# Antibody Fv substitutions at the surface of a HIRAN domain

The starting design is an antibody Fv whose VH and VL domains both reach the target, a HIRAN domain-containing protein from Gammaproteobacteria. All structures and binding effects described here come from computation, not from experiment.

Target sequence: MLLQESPLAGYQYHRAPGIWQFLQIGETLRLRREPANRYDRNAISVWFKNEHLGYVPRSENRTLAQMMDRGELLEGRIVRLLEDDNPWRRIRFSVFLST

Starting design: VH: QVQLQQSGAELVKPGASVKLSCKASGYTFTLYIMYWVKQRPGQGLEWIGEIYPYPGKTNFNEKFKSKATLTVDKSSSTAYMQLSSLTSEDSAVYYCTRKGKTEYWGQGTLVTVSA VL: DIQMTQSPASLSVSVGETVTITCRASENIDNFLAWYQQKQGKSPQLLVYAASRLGDGVPSRFSGSGSGTQYSLKINSLQSEDFGSYYCQHMYEYPYTFGGGTKLEIK

Predicted structure:
Amino acid sequence: MLLQESPLAGYQYHRAPGIWQFLQIGETLRLRREPANRYDRNAISVWFKNEHLGYVPRSENRTLAQMMDRGELLEGRIVRLLEDDNPWRRIRFSVFLST
Amino acid sequence: QVQLQQSGAELVKPGASVKLSCKASGYTFTLYIMYWVKQRPGQGLEWIGEIYPYPGKTNFNEKFKSKATLTVDKSSSTAYMQLSSLTSEDSAVYYCTRKGKTEYWGQGTLVTVSA
Amino acid sequence: DIQMTQSPASLSVSVGETVTITCRASENIDNFLAWYQQKQGKSPQLLVYAASRLGDGVPSRFSGSGSGTQYSLKINSLQSEDFGSYYCQHMYEYPYTFGGGTKLEIK
Repeated sequence: MLLQESPLAGYQYHRAPGIWQFLQIGETLRLRREPANRYDRNAISVWFKNEHLGYVPRSENRTLAQMMDRGELLEGRIVRLLEDDNPWRRIRFSVFLST
Repeated sequence: QVQLQQSGAELVKPGASVKLSCKASGYTFTLYIMYWVKQRPGQGLEWIGEIYPYPGKTNFNEKFKSKATLTVDKSSSTAYMQLSSLTSEDSAVYYCTRKGKTEYWGQGTLVTVSA
Repeated sequence: DIQMTQSPASLSVSVGETVTITCRASENIDNFLAWYQQKQGKSPQLLVYAASRLGDGVPSRFSGSGSGTQYSLKINSLQSEDFGSYYCQHMYEYPYTFGGGTKLEIK
């Protein structure tokens, strides 16, 4: 079940620039809850295989974090890749409730 | 058009240091990671490390951690690699390369360490 | 560190032949693999990324395949401009090691 579509937050601070050529539309992303994150207690990190790409945006993560904290299994999928000058426009992903 | 222009050949003595440059143009410098690669004749290619021009984060092949220092000057869109305590083993061609959907490589800088 | 064992080290072949070069990774690299071509006196050039995807402008006679620890580069109908050195590189985890290279020579 599709829950939301979000831009990737923090693109330039993590591994996405280094592995850009390995990313493609439709690839599965793992979501990892970070309840101990010092900057955002609702933080959800976004991963491609073992590579940390960034985060679900702070403004869009509360409901997803609550779902994950009660044991719901969420996954992501890349829906847009652009080599844009604005890092917020480079990667978009959808979030699904896994079955 | 993306271009990486590397500094000219260096002839240096053992024990000295050298600072190599890689001037980037044709793209937003801060959005793309830069790799550095070493090639000695007959030895193939070695990955030295990488730098994220912003915020300046680096990751190294441990073999090169004490040998190479990677920096950038964002205002001039230039990446630098300093090689310290040079020995004959450091005689090589050094490349910078910008990662992305399309890869771009500099032309290489020859470093010759000679007594 | 993940070691990349590339074979053969050198190969002497004629124009028009088909060539296969292999890389074995010491552990799973999950298709985080690239192939490079380097001509004498030139910078390396990307041929294949993500194990099987051709780089921009790369002729279709080149193809990459494999998964896990076993990867191959195939060159169909070799052309005179294909002679040079070939390297694989993984980008699964640091350090991003290269294979030892394959020198492709005209027979």

Numbering runs sequentially along each chain. VH lies over the target's helical residues Y13, R15, P17, G18 and W20 and extends to E83, D85, P87 and R90. VL covers target Q21, F22 and Q24 and the strand-and-loop segment from F48 to E51. Both domains make polar contacts with target R15.

## 1. VH 31 and VL 94

The first mutant changes L to E at VH position 31 and Y to F at VL position 94, and is far less likely to bind than the starting design, by the model. Originally, VH L31 rests against target D85 and P87, and VL Y94 hydrogen bonds to target R15. The mutant cannot be placed reliably. A carboxylate beside target D85 could be repelled, and phenylalanine lacks tyrosine's hydroxyl, but these effects are not separated.

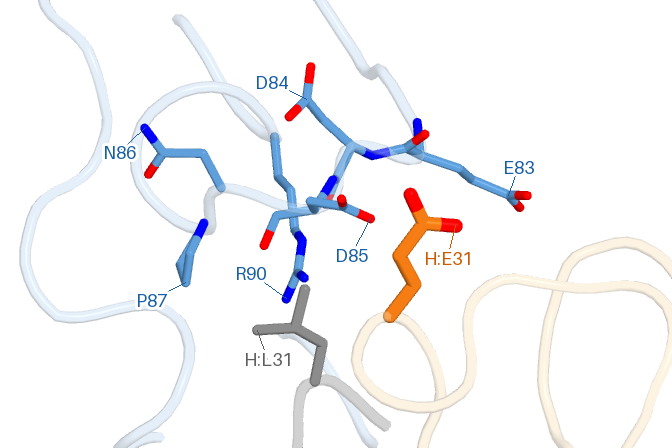
L to E at VH position 31 near target D85, P87 and R90, with the old side chain gray, the new one orange and target residues blue. Throughout, dashed lines are the polar contacts of just the one model drawn; the discussion ignores those that don't recur across predictions.

## 2. VH 100 and VL 30

G to R at VH position 100, with D to A at VL position 30, is predicted to be very damaging. VH G100 only grazes target W20, Q21 and E83, while VL D30 forms a salt bridge and a backbone hydrogen bond with target K49. No dependable binding mode emerges. Arginine may crowd the space glycine leaves, and alanine cannot pair with a charge.

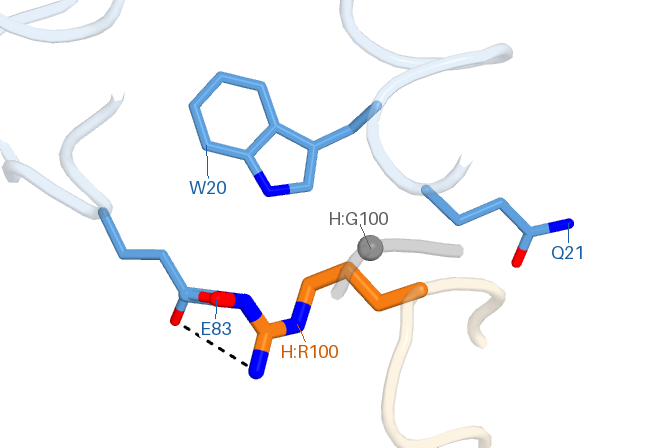
G to R at VH position 100, with target W20, Q21 and E83.

## 3. VH 31 and VL 30

The predicted effect of L to Y at VH position 31 and D to E at VL position 30 is strongly negative. The Fv's placement is again uncertain. Tyrosine may fit poorly where leucine meets target D85 and P87, or the longer glutamate may misalign with target K49 despite keeping the charge.

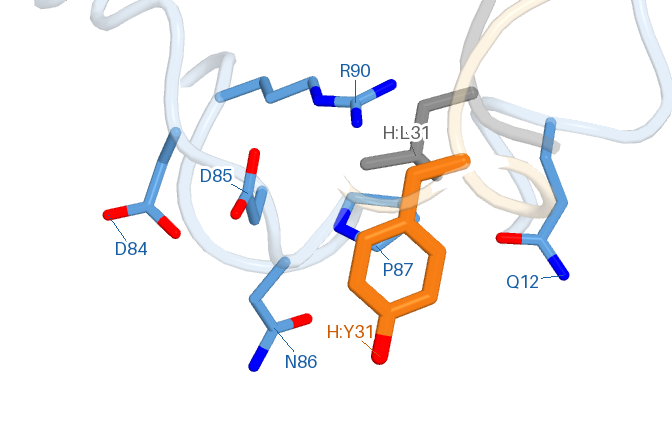
L to Y at VH position 31, near target D85, P87 and R90.

## 4. VH 31 and VH 55

Combining L to F at VH position 31 with P to W at VH position 55 is computed to be unfavorable. Large rings replace the leucine beside target D85 and P87 and the proline against target Y13. Without a trustworthy model of the complex, neither ring can be singled out.

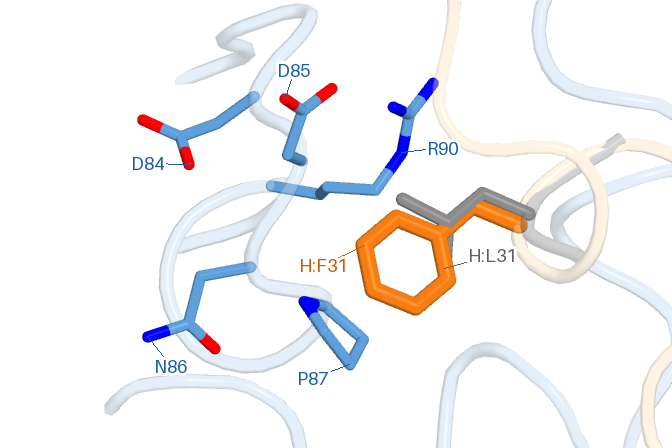
L to F at VH position 31, near target D85, P87 and R90.

## 5. VL 31 and VL 32

With N to S at VL position 31 and F to Y at VL position 32, the Fv is less likely to bind, by the model. VL N31 is peripheral, whereas VL F32 nestles among target I19, F22, F48, K49 and E51. The mutant's orientation is unresolved, but a hydroxyl could be costly in this partly hydrophobic patch.

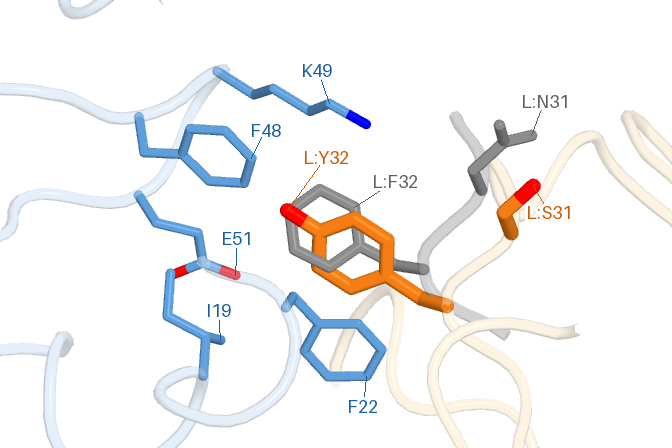
F to Y at VL position 32 and N to S at VL position 31, with target I19, F22, F48 and K49.

## 6. VL 49

Y to L at VL position 49 is predicted to be advantageous, and this mutant becomes the best design so far. The framework tyrosine touches target Q21, while leucine touches both Q21 and F22. In CDR-H3, VH K99 and E103 now lean against target Q21, and the VH G100 backbone hydrogen bonds to it. The smaller hydrophobic side chain probably lets this helical stretch settle more closely between the domains.

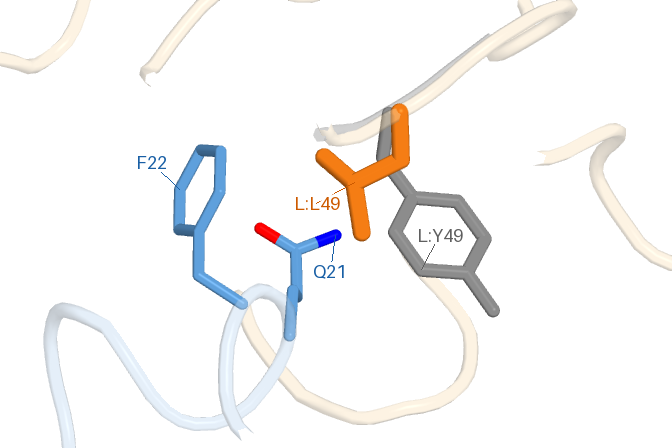
Y to L at VL position 49, with target Q21 and F22.

## 7. VH 32 and VH 33

For Y to W at VH position 32 and I to Y at VH position 33, the predicted effect is positive, and both are carried forward. Tyrosine at 32 contacts target E83 in the preceding design, and the broader tryptophan also reaches target W20. VH Y33 covers target P17 and G18, as isoleucine does. VH Y35 gains a hydrogen bond to the target G18 backbone, although VH G100 and E103 lose theirs to target Q21. Added aromatic surface may outweigh those losses.

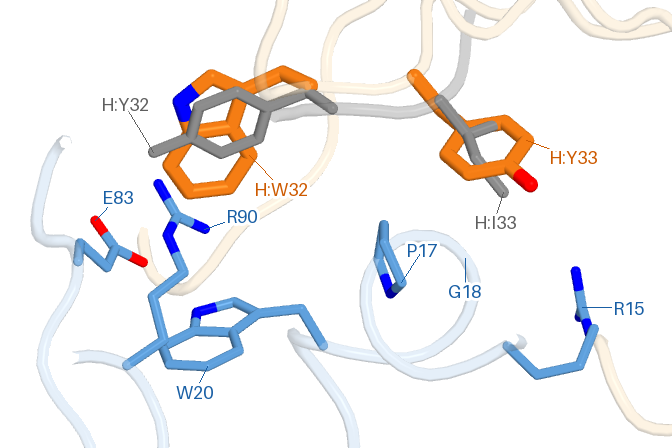
Y to W at VH position 32 and I to Y at VH position 33, with target P17, G18, W20 and E83.

## 8. VL 30 and VL 92

D to F at VL position 30 and Y to F at VL position 92 are together computed to be highly unfavorable. Position 30 keeps its backbone hydrogen bond to target K49 but no longer lies snugly against it. Position 92 loses its hydrogen bond to target N50 and only brushes N50 and E51. Nonpolar rings seem a poor match for this polar loop.

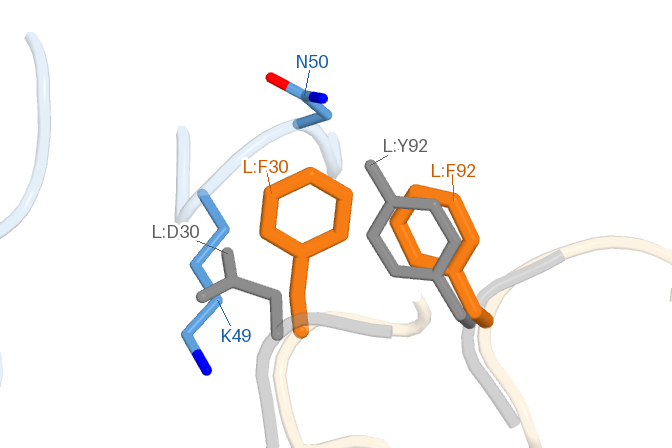
D to F at VL position 30 and Y to F at VL position 92, with target K49 and N50.

## 9. VH 55 and VL 55

The mutant with P to W at VH position 55 and G to A at VL position 55 is more likely to bind, by the model, and becomes the best design so far. The proline has by now no consistent target contact, whereas tryptophan reaches target Y13. VH Y52 and Y54 engage target Q12, and VH Y33 hydrogen bonds to target R15, though VL F32 loses target I19.

Neither residue at VL 55 steadily touches the target, so the tryptophan is the more visible explanation, without being isolated. Its different showing in mutant 4 may reflect the accompanying phenylalanine or the earlier background.

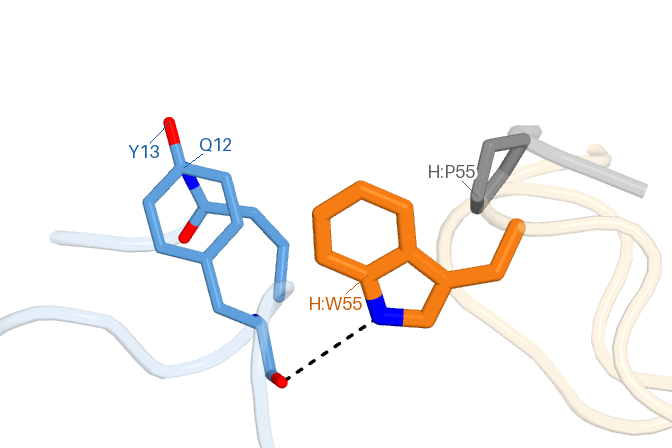
P to W at VH position 55, with target Q12 and Y13.

## 10. VH 54 and VL 96

Y to R at VH position 54, paired with Y to N at VL position 96, is predicted to be severely damaging. Arginine gives up the ring's contact with target Y13 and scarcely meets Q12. Asparagine loses the hydrogen bond to target R15, as does VH Y33. New contacts from VH E103 and VL M91 to target Q21 apparently do not compensate.

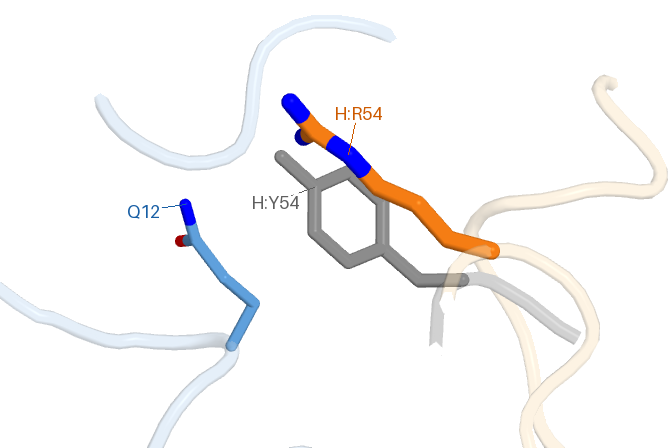
Y to R at VH position 54 beside target Q12, with the old binder laid onto the new pose.

## 11. VH 54 and VL 94

Y to F at VH position 54 and Y to G at VL position 94 are computed to be favorable, and both are kept. Phenylalanine preserves the contacts with target Q12 and Y13, suggesting that the ring matters more than the hydroxyl. Glycine abandons the hydrogen bond to target R15. Meanwhile, VH L31 reaches target R90, and VH G100 and E103 regain their hydrogen bonds to target Q21. The Fv may be seating itself differently. The dispensable VL Y94 bond also points toward VH E31 as the problem in mutant 1.

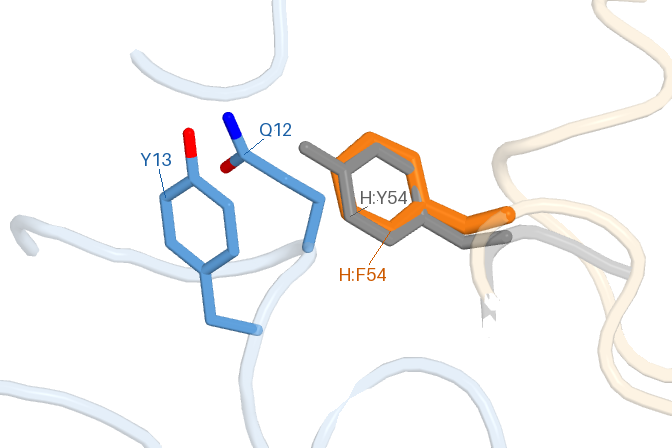
Y to F at VH position 54, with target Q12 and Y13.

## 12. VH 52 and VH 100

Substituting Y to N at VH position 52 and G to L at VH position 100 has a large negative predicted effect. Asparagine retains the hydrogen bond to the target Q12 backbone but not the ring's close fit against Q12 and P17. Backbone hydrogen bonds from VH 100 to target Q21 and from VH K101 to target E83 disappear, while VH L31 and Y33 gain contacts with target Y11 and H14, respectively. As in mutant 2, a side chain at 100 may displace CDR-H3.

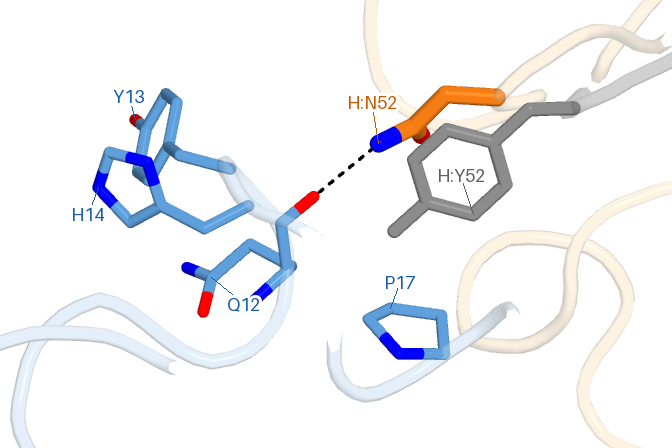
Y to N at VH position 52, with target Q12, Y13, H14 and P17.

## 13. VH 35 and VH 52

Y to I at VH position 35 with Y to R at VH position 52 is predicted to be damaging. Isoleucine loses the hydrogen bond to the target G18 backbone. Arginine loses the contacts with target Q12 and P17 and brings a positive charge near target R15, which is probably repulsive. VH E50 gains a salt bridge to that arginine of the target, and VH Y33 bonds to the target H14 backbone, evidently without offsetting the losses.

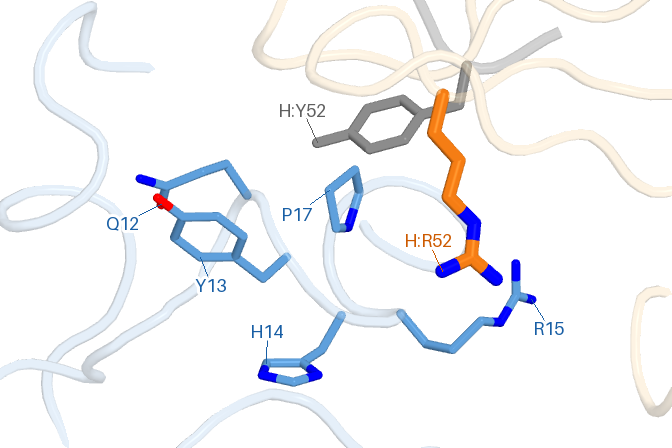
Y to R at VH position 52, with target Q12, R15 and P17.

## 14. VL 92

Y to H at VL position 92 is predicted to be tolerated, with no clear gain, and is not carried forward. Tyrosine rests against target N50, whereas histidine makes no lasting contact. That contact appears to contribute little in this background.

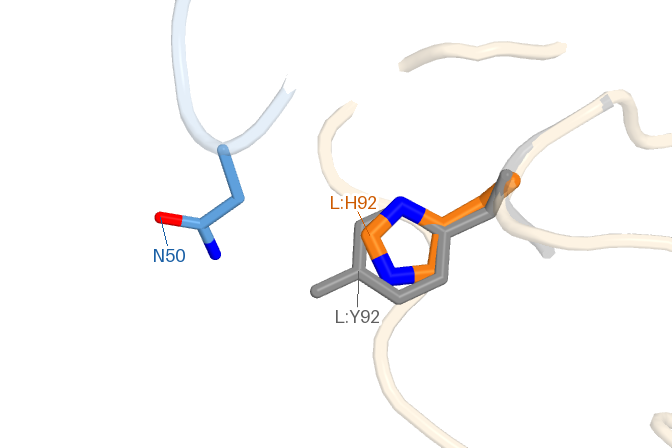
Y to H at VL position 92, with target N50.

## 15. VH 55 and VL 96

The predicted effect of W to Y at VH position 55 and Y to E at VL position 96 is about neutral, so the best design so far stands. Tyrosine still meets target Y13. Glutamate loses the hydrogen bond to target R15 and, despite its charge, forms no steady salt bridge. VL D30 regains its salt bridge to target K49, while VL Y92 leaves target N50. Since the VL Y96 bond can be spared here, VH R54 is the likelier cause in mutant 10.

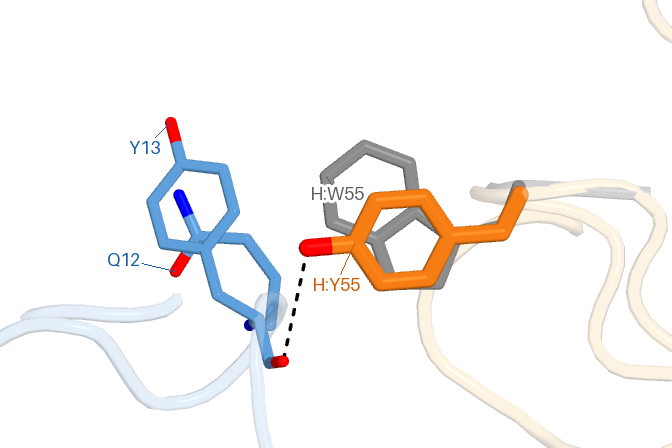
W to Y at VH position 55, with target Q12 and Y13.

## 16. VH 31

L to T at VH position 31 makes the Fv less likely to bind, by the model, and leucine stays. Threonine hydrogen bonds to target R90 but gives up leucine's close fit against D85, P87 and R90. VH Y35 also loses its bond to the target G18 backbone. Together with the earlier E, Y and F mutants, this suggests that a medium-sized aliphatic side chain suits the site.

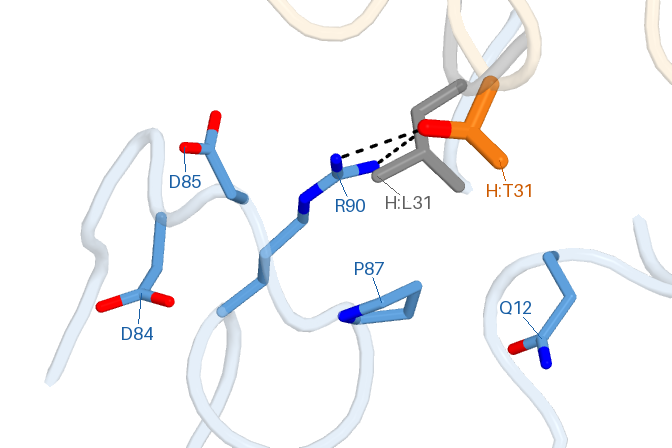
L to T at VH position 31, with target D85, P87 and R90.

## The best design and the target's preferences

Mutant 11 is the best overall. It is far more likely to bind than the starting design, by the model, and its interface is predicted with confidence. It carries VH W32, Y33, F54 and W55 and VL L49, A55 and G94.

Final design: VH: QVQLQQSGAELVKPGASVKLSCKASGYTFTLWYMYWVKQRPGQGLEWIGEIYPFWGKTNFNEKFKSKATLTVDKSSSTAYMQLSSLTSEDSAVYYCTRKGKTEYWGQGTLVTVSA VL: DIQMTQSPASLSVSVGETVTITCRASENIDNFLAWYQQKQGKSPQLLVLAASRLADGVPSRFSGSGSGTQYSLKINSLQSEDFGSYYCQHMYEGPYTFGGGTKLEIK

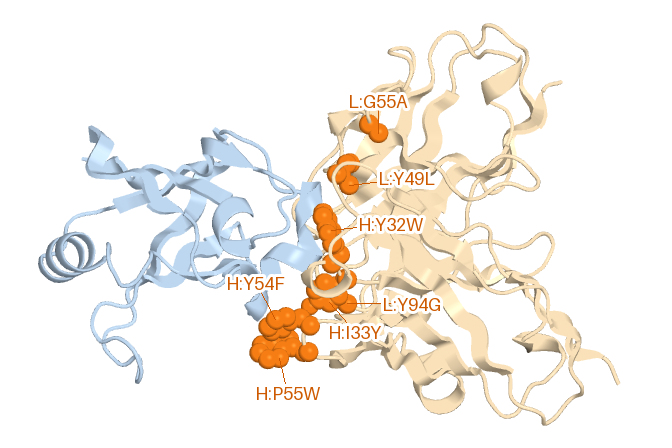
The whole final complex, with the target pale blue, the binder pale orange and side chains that differ from the start as orange spheres.

The predictions favor aromatic side chains at VH 52, 54 and 55 over target Q12, Y13 and P17, with W or Y at 55. They also favor VH W32 against target W20, E83 and R90, and VH Y33 and Y35 around target P17 and G18. The clearest preferences, each tested alone, are leucine at VL 49 against target Q21 and F22, and leucine at VH 31 against target P87 and its neighbors.

Paired substitutions give weaker support for keeping VH G100 beside target Q21, VL F32 in the patch around target F22, and VL D30 at target K49. VL 92, 94 and 96 appear more permissive. The predictions argue against arginine at VH 52 or 54, bulk at VH 100, and trading a well-fitted hydrophobic contact for a hydrogen bond at VH 31.